The target is ribonuclease VapC from Halobacteria.

Target sequence: MRVFLDTNVFVAAVTSEAEHGPVAVELLDEDHEFVTSLLNLMEMRTVLTKKRRLETERADGIEDEVRSGVEVVVPDASDLRDANALQRETYLYPMGCVILACADGCDATLASFDAELVENGAVTPQSVVED

Starting minibinder: HNKKPKDMTPEELEQYVKEMTQEIQKDIDFFREYIEKHGDKISVFMKKFMKRFLEMLLEVAEEDLGEGNAASLLKQLRELLEKLQ

This is the structural model for those sequences.
Amino acid sequence: MRVFLDTNVFVAAVTSEAEHGPVAVELLDEDHEFVTSLLNLMEMRTVLTKKRRLETERADGIEDEVRSGVEVVVPDASDLRDANALQRETYLYPMGCVILACADGCDATLASFDAELVENGAVTPQSVVED
Amino acid sequence: HNKKPKDMTPEELEQYVKEMTQEIQKDIDFFREYIEKHGDKISVFMKKFMKRFLEMLLEVAEEDLGEGNAASLLKQLRELLEKLQ
Repeated sequence: MRVFLDTNVFVAAVTSEAEHGPVAVELLDEDHEFVTSLLNLMEMRTVLTKKRRLETERADGIEDEVRSGVEVVVPDASDLRDANALQRETYLYPMGCVILACADGCDATLASFDAELVENGAVTPQSVVED
Repeated sequence: HNKKPKDMTPEELEQYVKEMTQEIQKDIDFFREYIEKHGDKISVFMKKFMKRFLEMLLEVAEEDLGEGNAASLLKQLRELLEKLQ
């Protein structure tokens, strides 16, 4: 399937989180067409440099490896307009609205651990792995 | 911006080494368990991702940690990297 990866999937995998780490790695290990946005990679870089305290050059290496297996898209003006409409209707946070709109715009299913995103159209990584 | 080990006070360096050693050991234990469980069935993408991440941890251990802590971590990291070939 075509799976759009939220930042928290990459973060769970690289921080070895007890709760979400195993399922995040299992999802990434499956044979799907993976997609994410440039914004998600920028967030991942921020987490790597702050949470894992990596130098930017080391974080660059991890990002390069993600790009080798994951298609990266850039939200366009239509995605941003759809995100604004979602924000007005759902009170979902701005980045979540952009990510949901971007995933829809590229015909991908958004996988996220974020309960608010799942309530608004995303699926959990666990549900993808179980299928 | 992350402070480099050479710019840390002795107290800051001691805390950094302790925390980083614990985090790297946690990563090693996690990936060892995953590799042992899945073996040759690990996808090409996941093998590349794990190799890159473990190589980064090896660099941190070599450059930032003292010989005592680094020796154990380096041995473990090299063993995992060999298993991913």

All structures and effects on binding described here were computed rather than measured, and may be mistaken.

Trial 1 changed binder Phe31 to Thr, Phe53 to Asp and Leu57 to Tyr, and scored below the starting design. Phe53 had rested against target Val14 and Ile62, while the other two only grazed the target. No reliable pose emerged, possibly because a carboxylate is costly to bury among aliphatic side chains.

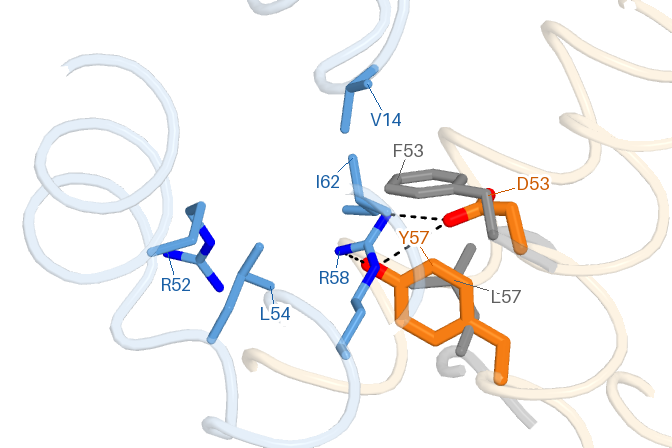
Phe53 to Asp and Leu57 to Tyr (old side chains gray, new orange), with target Val14, Arg52 and Ile62 in blue. Only one of the repeated predictions is pictured each time, with dashes for its possible hydrogen bonds; the text goes by what most predictions agree on, which may be fewer bonds.

Trial 2, with Met20 to Asp, Tyr34 to Val and Leu57 to Trp, was also inferior to the start by the score. Binder Tyr34 had touched target Val25 and hydrogen-bonded to target Asp29, which valine's side chain cannot do. The other positions were marginal contacts, and an uncertain pose left the cause open.

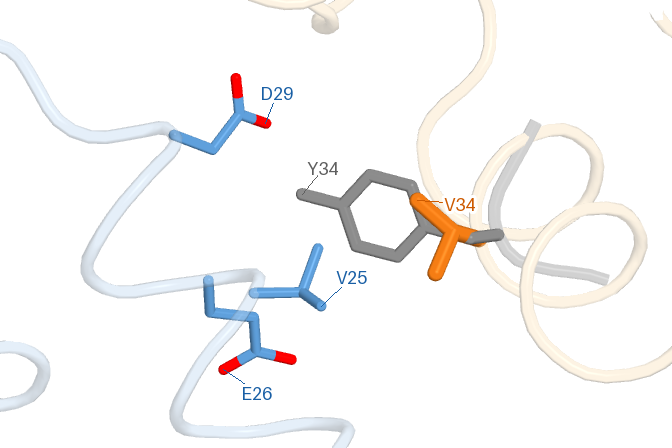
Tyr34 to Val, overlaid on the earlier pose, with target Val25, Glu26 and Asp29.

Trial 3 made Ile42 to Leu and Met46 to Leu, scored far above the start and became the running best. Binder Leu46 kept methionine's contacts with target Val25, Leu28 and Asp29, and position 42 stayed peripheral. Nearby, binder Phe45 reached target Val70, and binder Phe49 reached target Leu28. The shorter leucine may have let the second helix settle better, though neither substitution was tested alone.

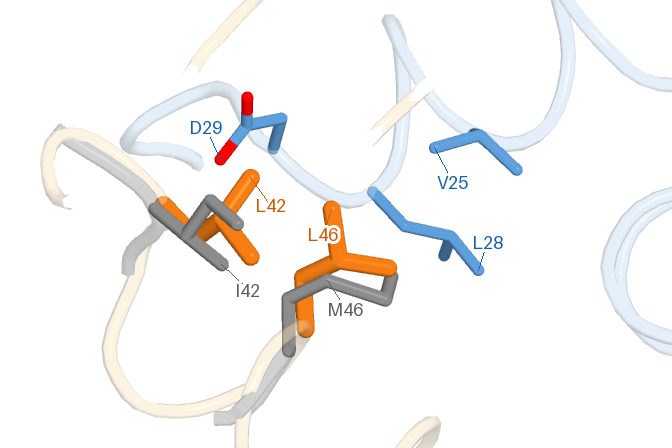
Met46 to Leu and Ile42 to Leu, with target Val25, Leu28 and Asp29.

In trial 4, Tyr16 to Phe, Phe30 to Met and Glu63 to Arg scored far below the running best. Binder Phe30 had covered target Gly21, Pro22 and Val25, and binder Glu63 had paired with target Arg58. The variant could not be placed reliably; losing the ring and bringing like charges together were both plausible causes.

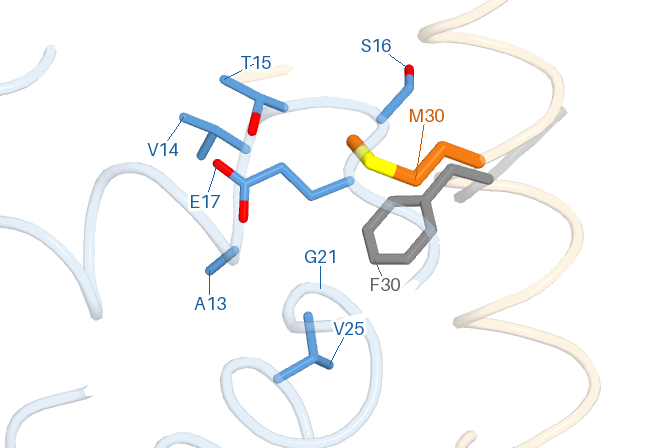
Phe30 to Met, overlaid on the earlier pose, with target Ala13 through Glu17, Gly21 and Val25.

Trial 5 combined Lys4 to Ile, Phe31 to Met and Arg52 to Ile, and was far inferior by the score. Only the binder's Arg52 had made substantial contact, lying along target Gly61, Ile62 and Glu65. A long, positive side chain probably suited that partly acidic surface, but there was no dependable pose to inspect.

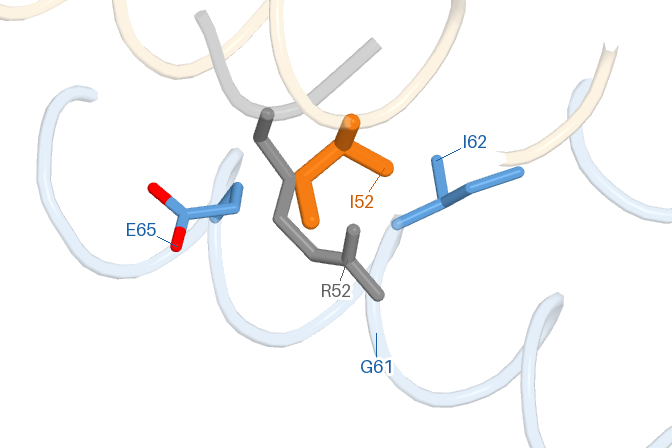
Binder Arg52 to Ile, with target Gly61, Ile62 and Glu65.

Trial 6 introduced Asn2 to Tyr, Thr21 to Ser and Tyr34 to Gln, which scored above the running best and were kept. In the binder's opening loop, Asn2 had hydrogen-bonded to the backbone of target Thr49, Arg53 and Leu54; tyrosine instead lay against target Lys50 and Arg53. Binder Gln34 still touched target Val25 but lacked the bond to target Asp29, and position 21 made no lasting contact. Binder Lys4 gained a salt bridge to target Glu55, while binder Glu23 lost its bridges to target Arg52 and Arg53. These mixed exchanges pointed to no single cause.

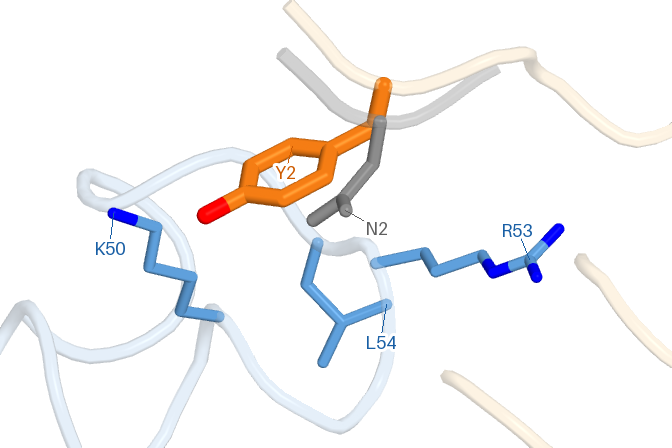
Asn2 to Tyr, the old binder overlaid on the new pose, with target Lys50, Arg53 and Leu54.

With Glu23 to Met and Phe31 to Leu, trial 7 was far superior by the score and became the running best. On the binder's first helix, Glu23 had been left without a steady partner, whereas Met23 lay against target Lys51 and Arg52, presumably using their hydrocarbon stems. Binder Leu31 preserved the contact with target Val14. Target Arg52 also gained packing from binder Phe53 and a backbone hydrogen bond from binder Tyr16, so the pair may have helped by enclosing that arginine.

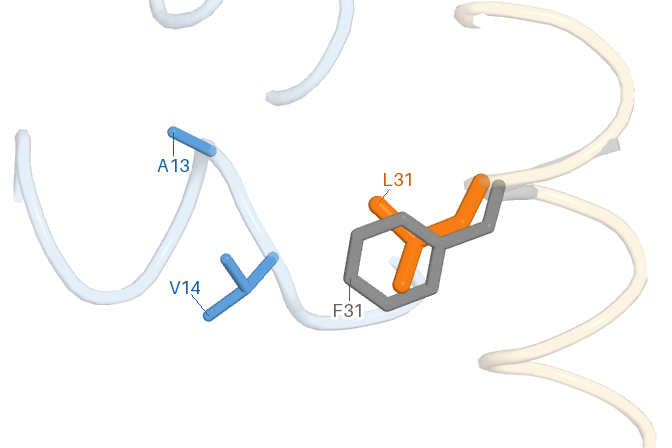
Phe31 to Leu, with target Ala13 and Val14.

Trial 8, Met20 to Gln and Phe53 to Ile, scored about level with the running best and was not adopted. Binder Gln20 traded packing against target Arg52 for a hydrogen bond to its backbone. Binder Ile53 retained target Val14, Leu48 and Ile62 but no longer reached target Thr15 or Arg52. The substitutions may have been neutral or may have cancelled.

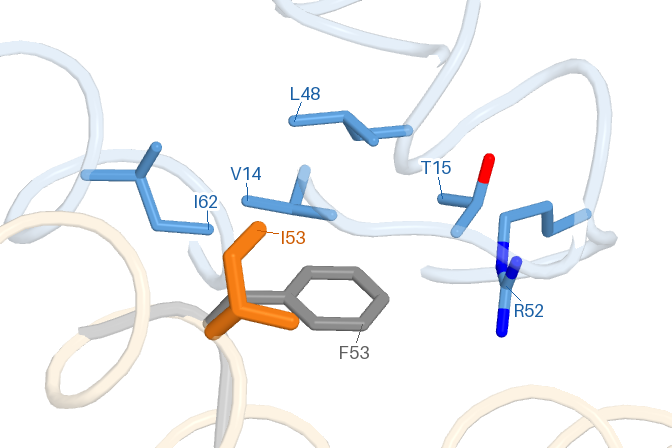
Phe53 to Ile, with target Val14, Thr15, Leu48, Arg52 and Ile62.

Trial 9 paired Phe30 to Tyr with Arg52 to Met and scored far below the running best. Binder Tyr30 formed hydrogen bonds to the backbone of target Ala12, Ala13 and Gly21, but lost target Pro22 and Val25. Binder Met52 gave up target Gly61 and the salt bridge to target Glu65. The new bonds apparently did not repay the lost packing and charge pairing.

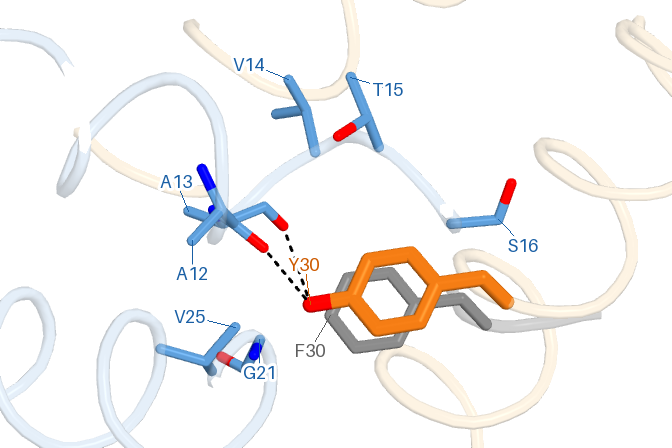
Phe30 to Tyr, with target Ala12 through Ser16, Gly21 and Val25.

Asp27 to Tyr, Leu46 to Arg and Asp64 to Asn left trial 10 far inferior by the score, with no trustworthy pose. Binder Asp27 had hydrogen-bonded to target Ser16 and paired with target Arg52, and binder Asp64 had paired with target Arg58. Removing both acids could have hurt, as could placing a bulky charge beside target Val25 and Leu28.

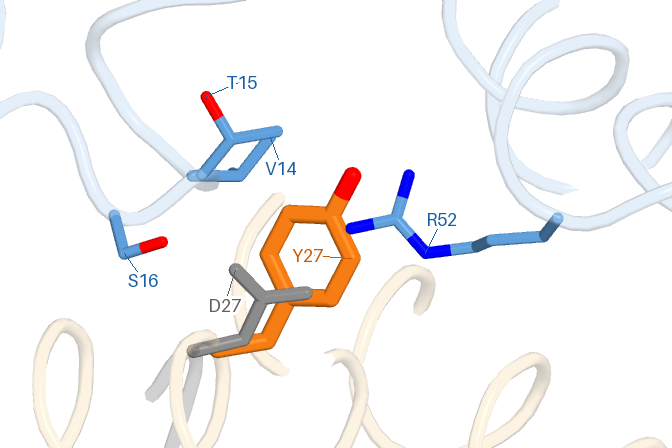
Asp27 to Tyr, overlaid on the earlier pose, with target Val14, Thr15, Ser16 and Arg52.

Trial 11 made Ser43 to Gly, Phe45 to Gly and Leu57 to Glu, and scored below the running best. The backbone of binder Ser43 had bonded to target Asp29, and binder Phe45 had covered target Val66, Gly69 and Val70. Neither glycine held a contact, and the binder adopted another pose, with its Glu57 against target Pro94. The start of the second helix had probably served as an anchor.

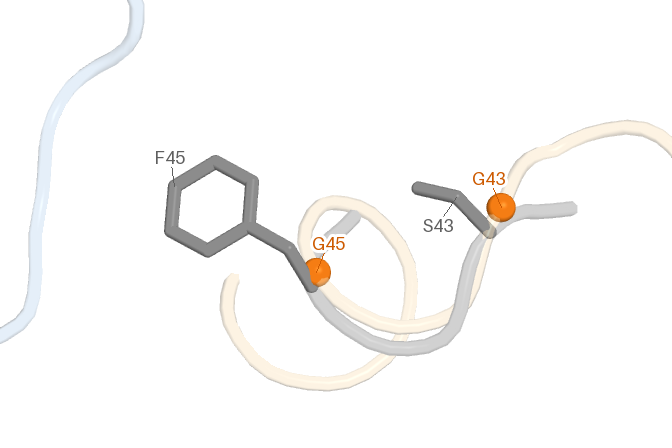
Phe45 to Gly and Ser43 to Gly, the old binder overlaid on the new pose.

Trial 12, comprising Tyr16 to Arg, Lys41 to His and Leu46 to His, was inferior by the score. At binder position 16, the hydrogen bond moved from the backbone of target Arg52 to that of target Arg53, bringing two positive charges close. Binder His46 kept leucine's partners and added a bond to target Asp29, while position 41 remained peripheral. Repulsion, or a polar ring on a largely hydrophobic patch, may have outweighed that bond.

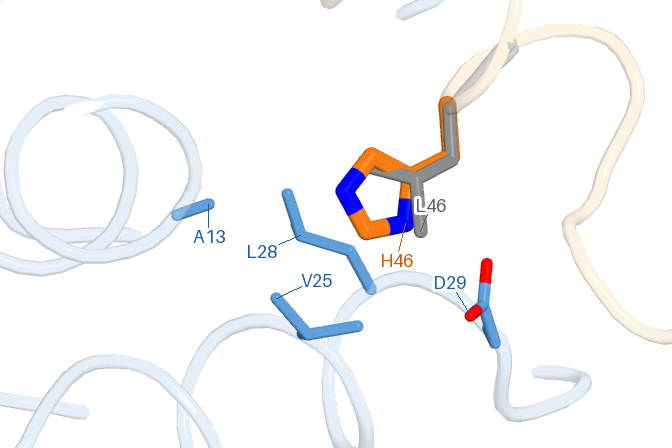
Leu46 to His, with target Ala13, Val25, Leu28 and Asp29.

In trial 13, Met20 to Gln, Lys26 to Ser and Leu46 to Ala scored above the running best and were carried forward. Binder Gln20 again exchanged packing for a bond to the backbone of target Arg52, and binder Glu19 paired with target Arg53. Binder Ala46 retained only target Leu28, and position 26 still just brushed target Ser16. Both polar gains had appeared in trial 8 without net benefit, so the contacts did not fully explain the improvement.

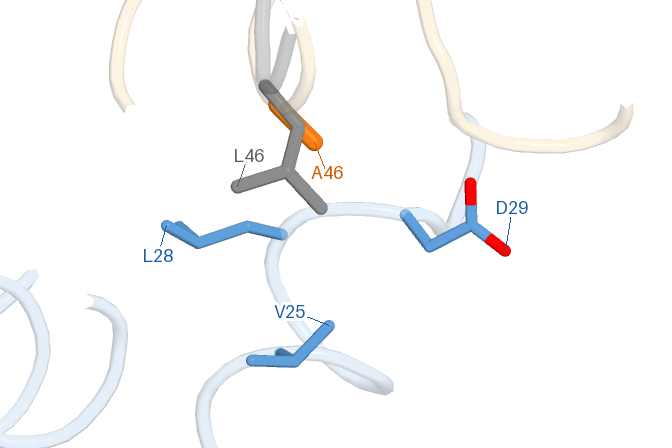
Leu46 to Ala, with target Val25, Leu28 and Asp29.

Trial 14 changed Tyr2 to Arg and Tyr16 to Met, and scored below the new running best. Binder Tyr2 had spanned target Arg53, Leu54 and Glu55; arginine kept only the first and bonded to the backbone of target Lys50. Binder Met16 still touched target Arg53. Aromatic rings may have suited this basic loop better than flexible chains and extra positive charge.

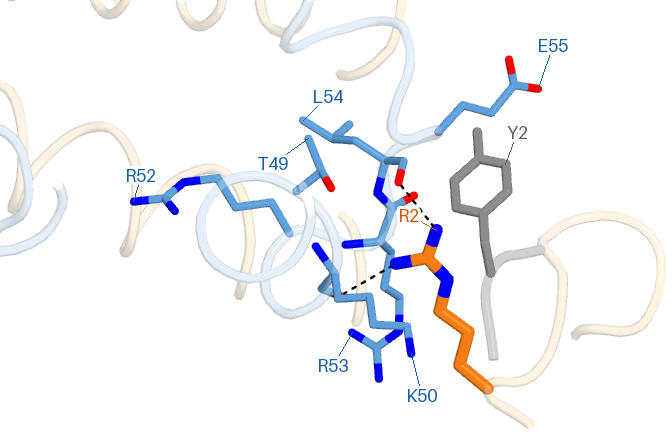
Tyr2 to Arg, the old binder overlaid on the new pose, with target Lys50, Arg53, Leu54 and Glu55.

Trial 15, with Tyr2 to Glu and Asp27 to His, was far inferior by the score and gave no credible pose. It removed the ring lying on target Arg53 through Glu55 and the carboxylate linking target Ser16 and Arg52. As in trial 10, binder Asp27 seemed important, though it was never changed alone.

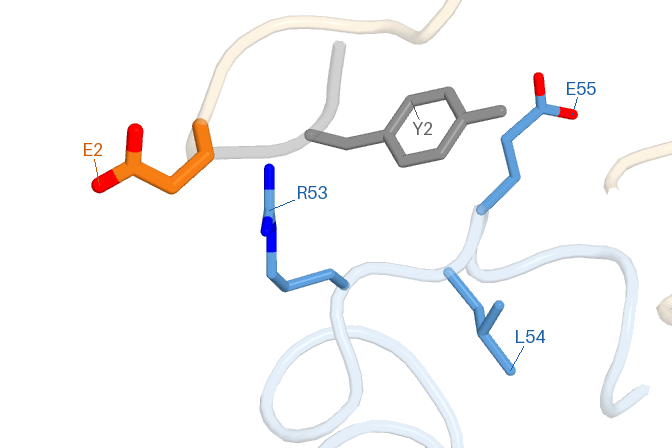
Tyr2 to Glu, overlaid on the earlier pose, with target Arg53, Leu54 and Glu55.

Trial 16 combined His1 to Ser, Phe30 to Val and Arg52 to His, and scored far below the running best. Binder His1 had no stable partner, but binder Phe30 had covered target Ala13 through Ser16, Gly21, Pro22 and Val25, and binder Arg52 had paired with target Glu65. The pose was unresolved; valine was probably too small, and histidine too short and weakly charged.

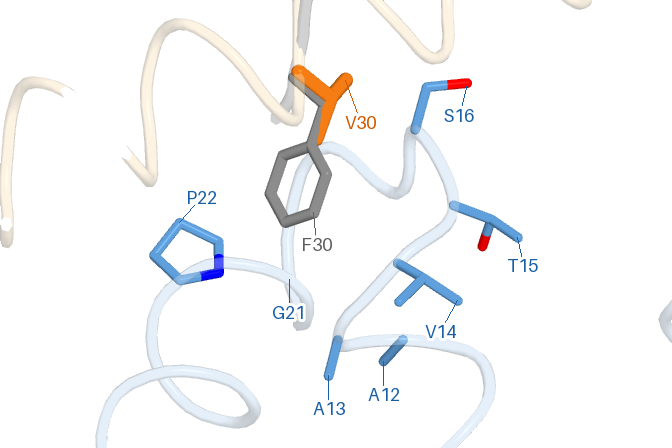
Phe30 to Val, overlaid on the earlier pose, with target Ala12 through Ser16, Gly21 and Pro22.

The best design overall came from trial 13 and included the substitutions of trials 3, 6 and 7. It scored far above the start, with a confidently predicted interface.

Final sequence: HYKKPKDMTPEELEQYVKEQSQMIQSDIDFLREQIEKHGDKLSVFAKKFMKRFLEMLLEVAEEDLGEGNAASLLKQLRELLEKLQ

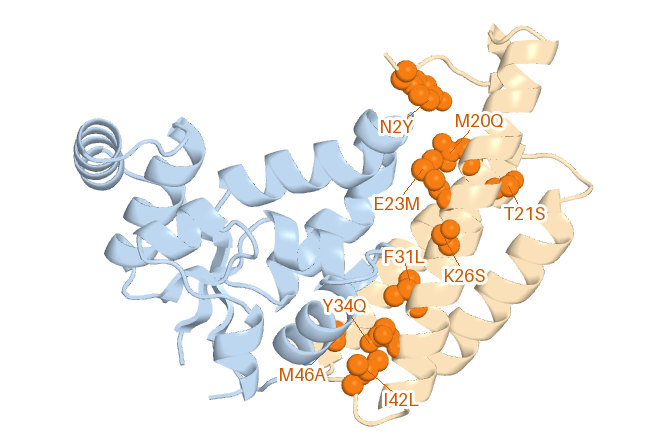
The final complex, with the target pale blue, the binder pale orange and side chains that differ from the start as orange spheres.

The predictions favored a hydrophobic center: binder Phe30 against the target stretch from Ala13 to Val25, binder Phe45 on target Val66 and Val70, and binder Phe49 and Phe53 over target Val14 and Ile62. Around it they favored complementary charges, with binder Asp27 at target Ser16 and Arg52, binder Arg52 at target Glu65, and binder Glu63 and Asp64 at target Arg58. Near target Arg52 and Arg53, the preferred binder had tyrosines at 2 and 16, glutamine at 20 and methionine at 23. Binder position 46 did best with nonpolar leucine or alanine.

Because substitutions came in groups, these preferences remained inferences. The predictions argued against replacing binder Asp27, Phe30 or Arg52, stripping the ring from position 45, putting polar or charged groups at 46 or 53, and adding positive charge near the target's arginines. Extra hydrogen bonds alone were no dependable route to better predicted binding.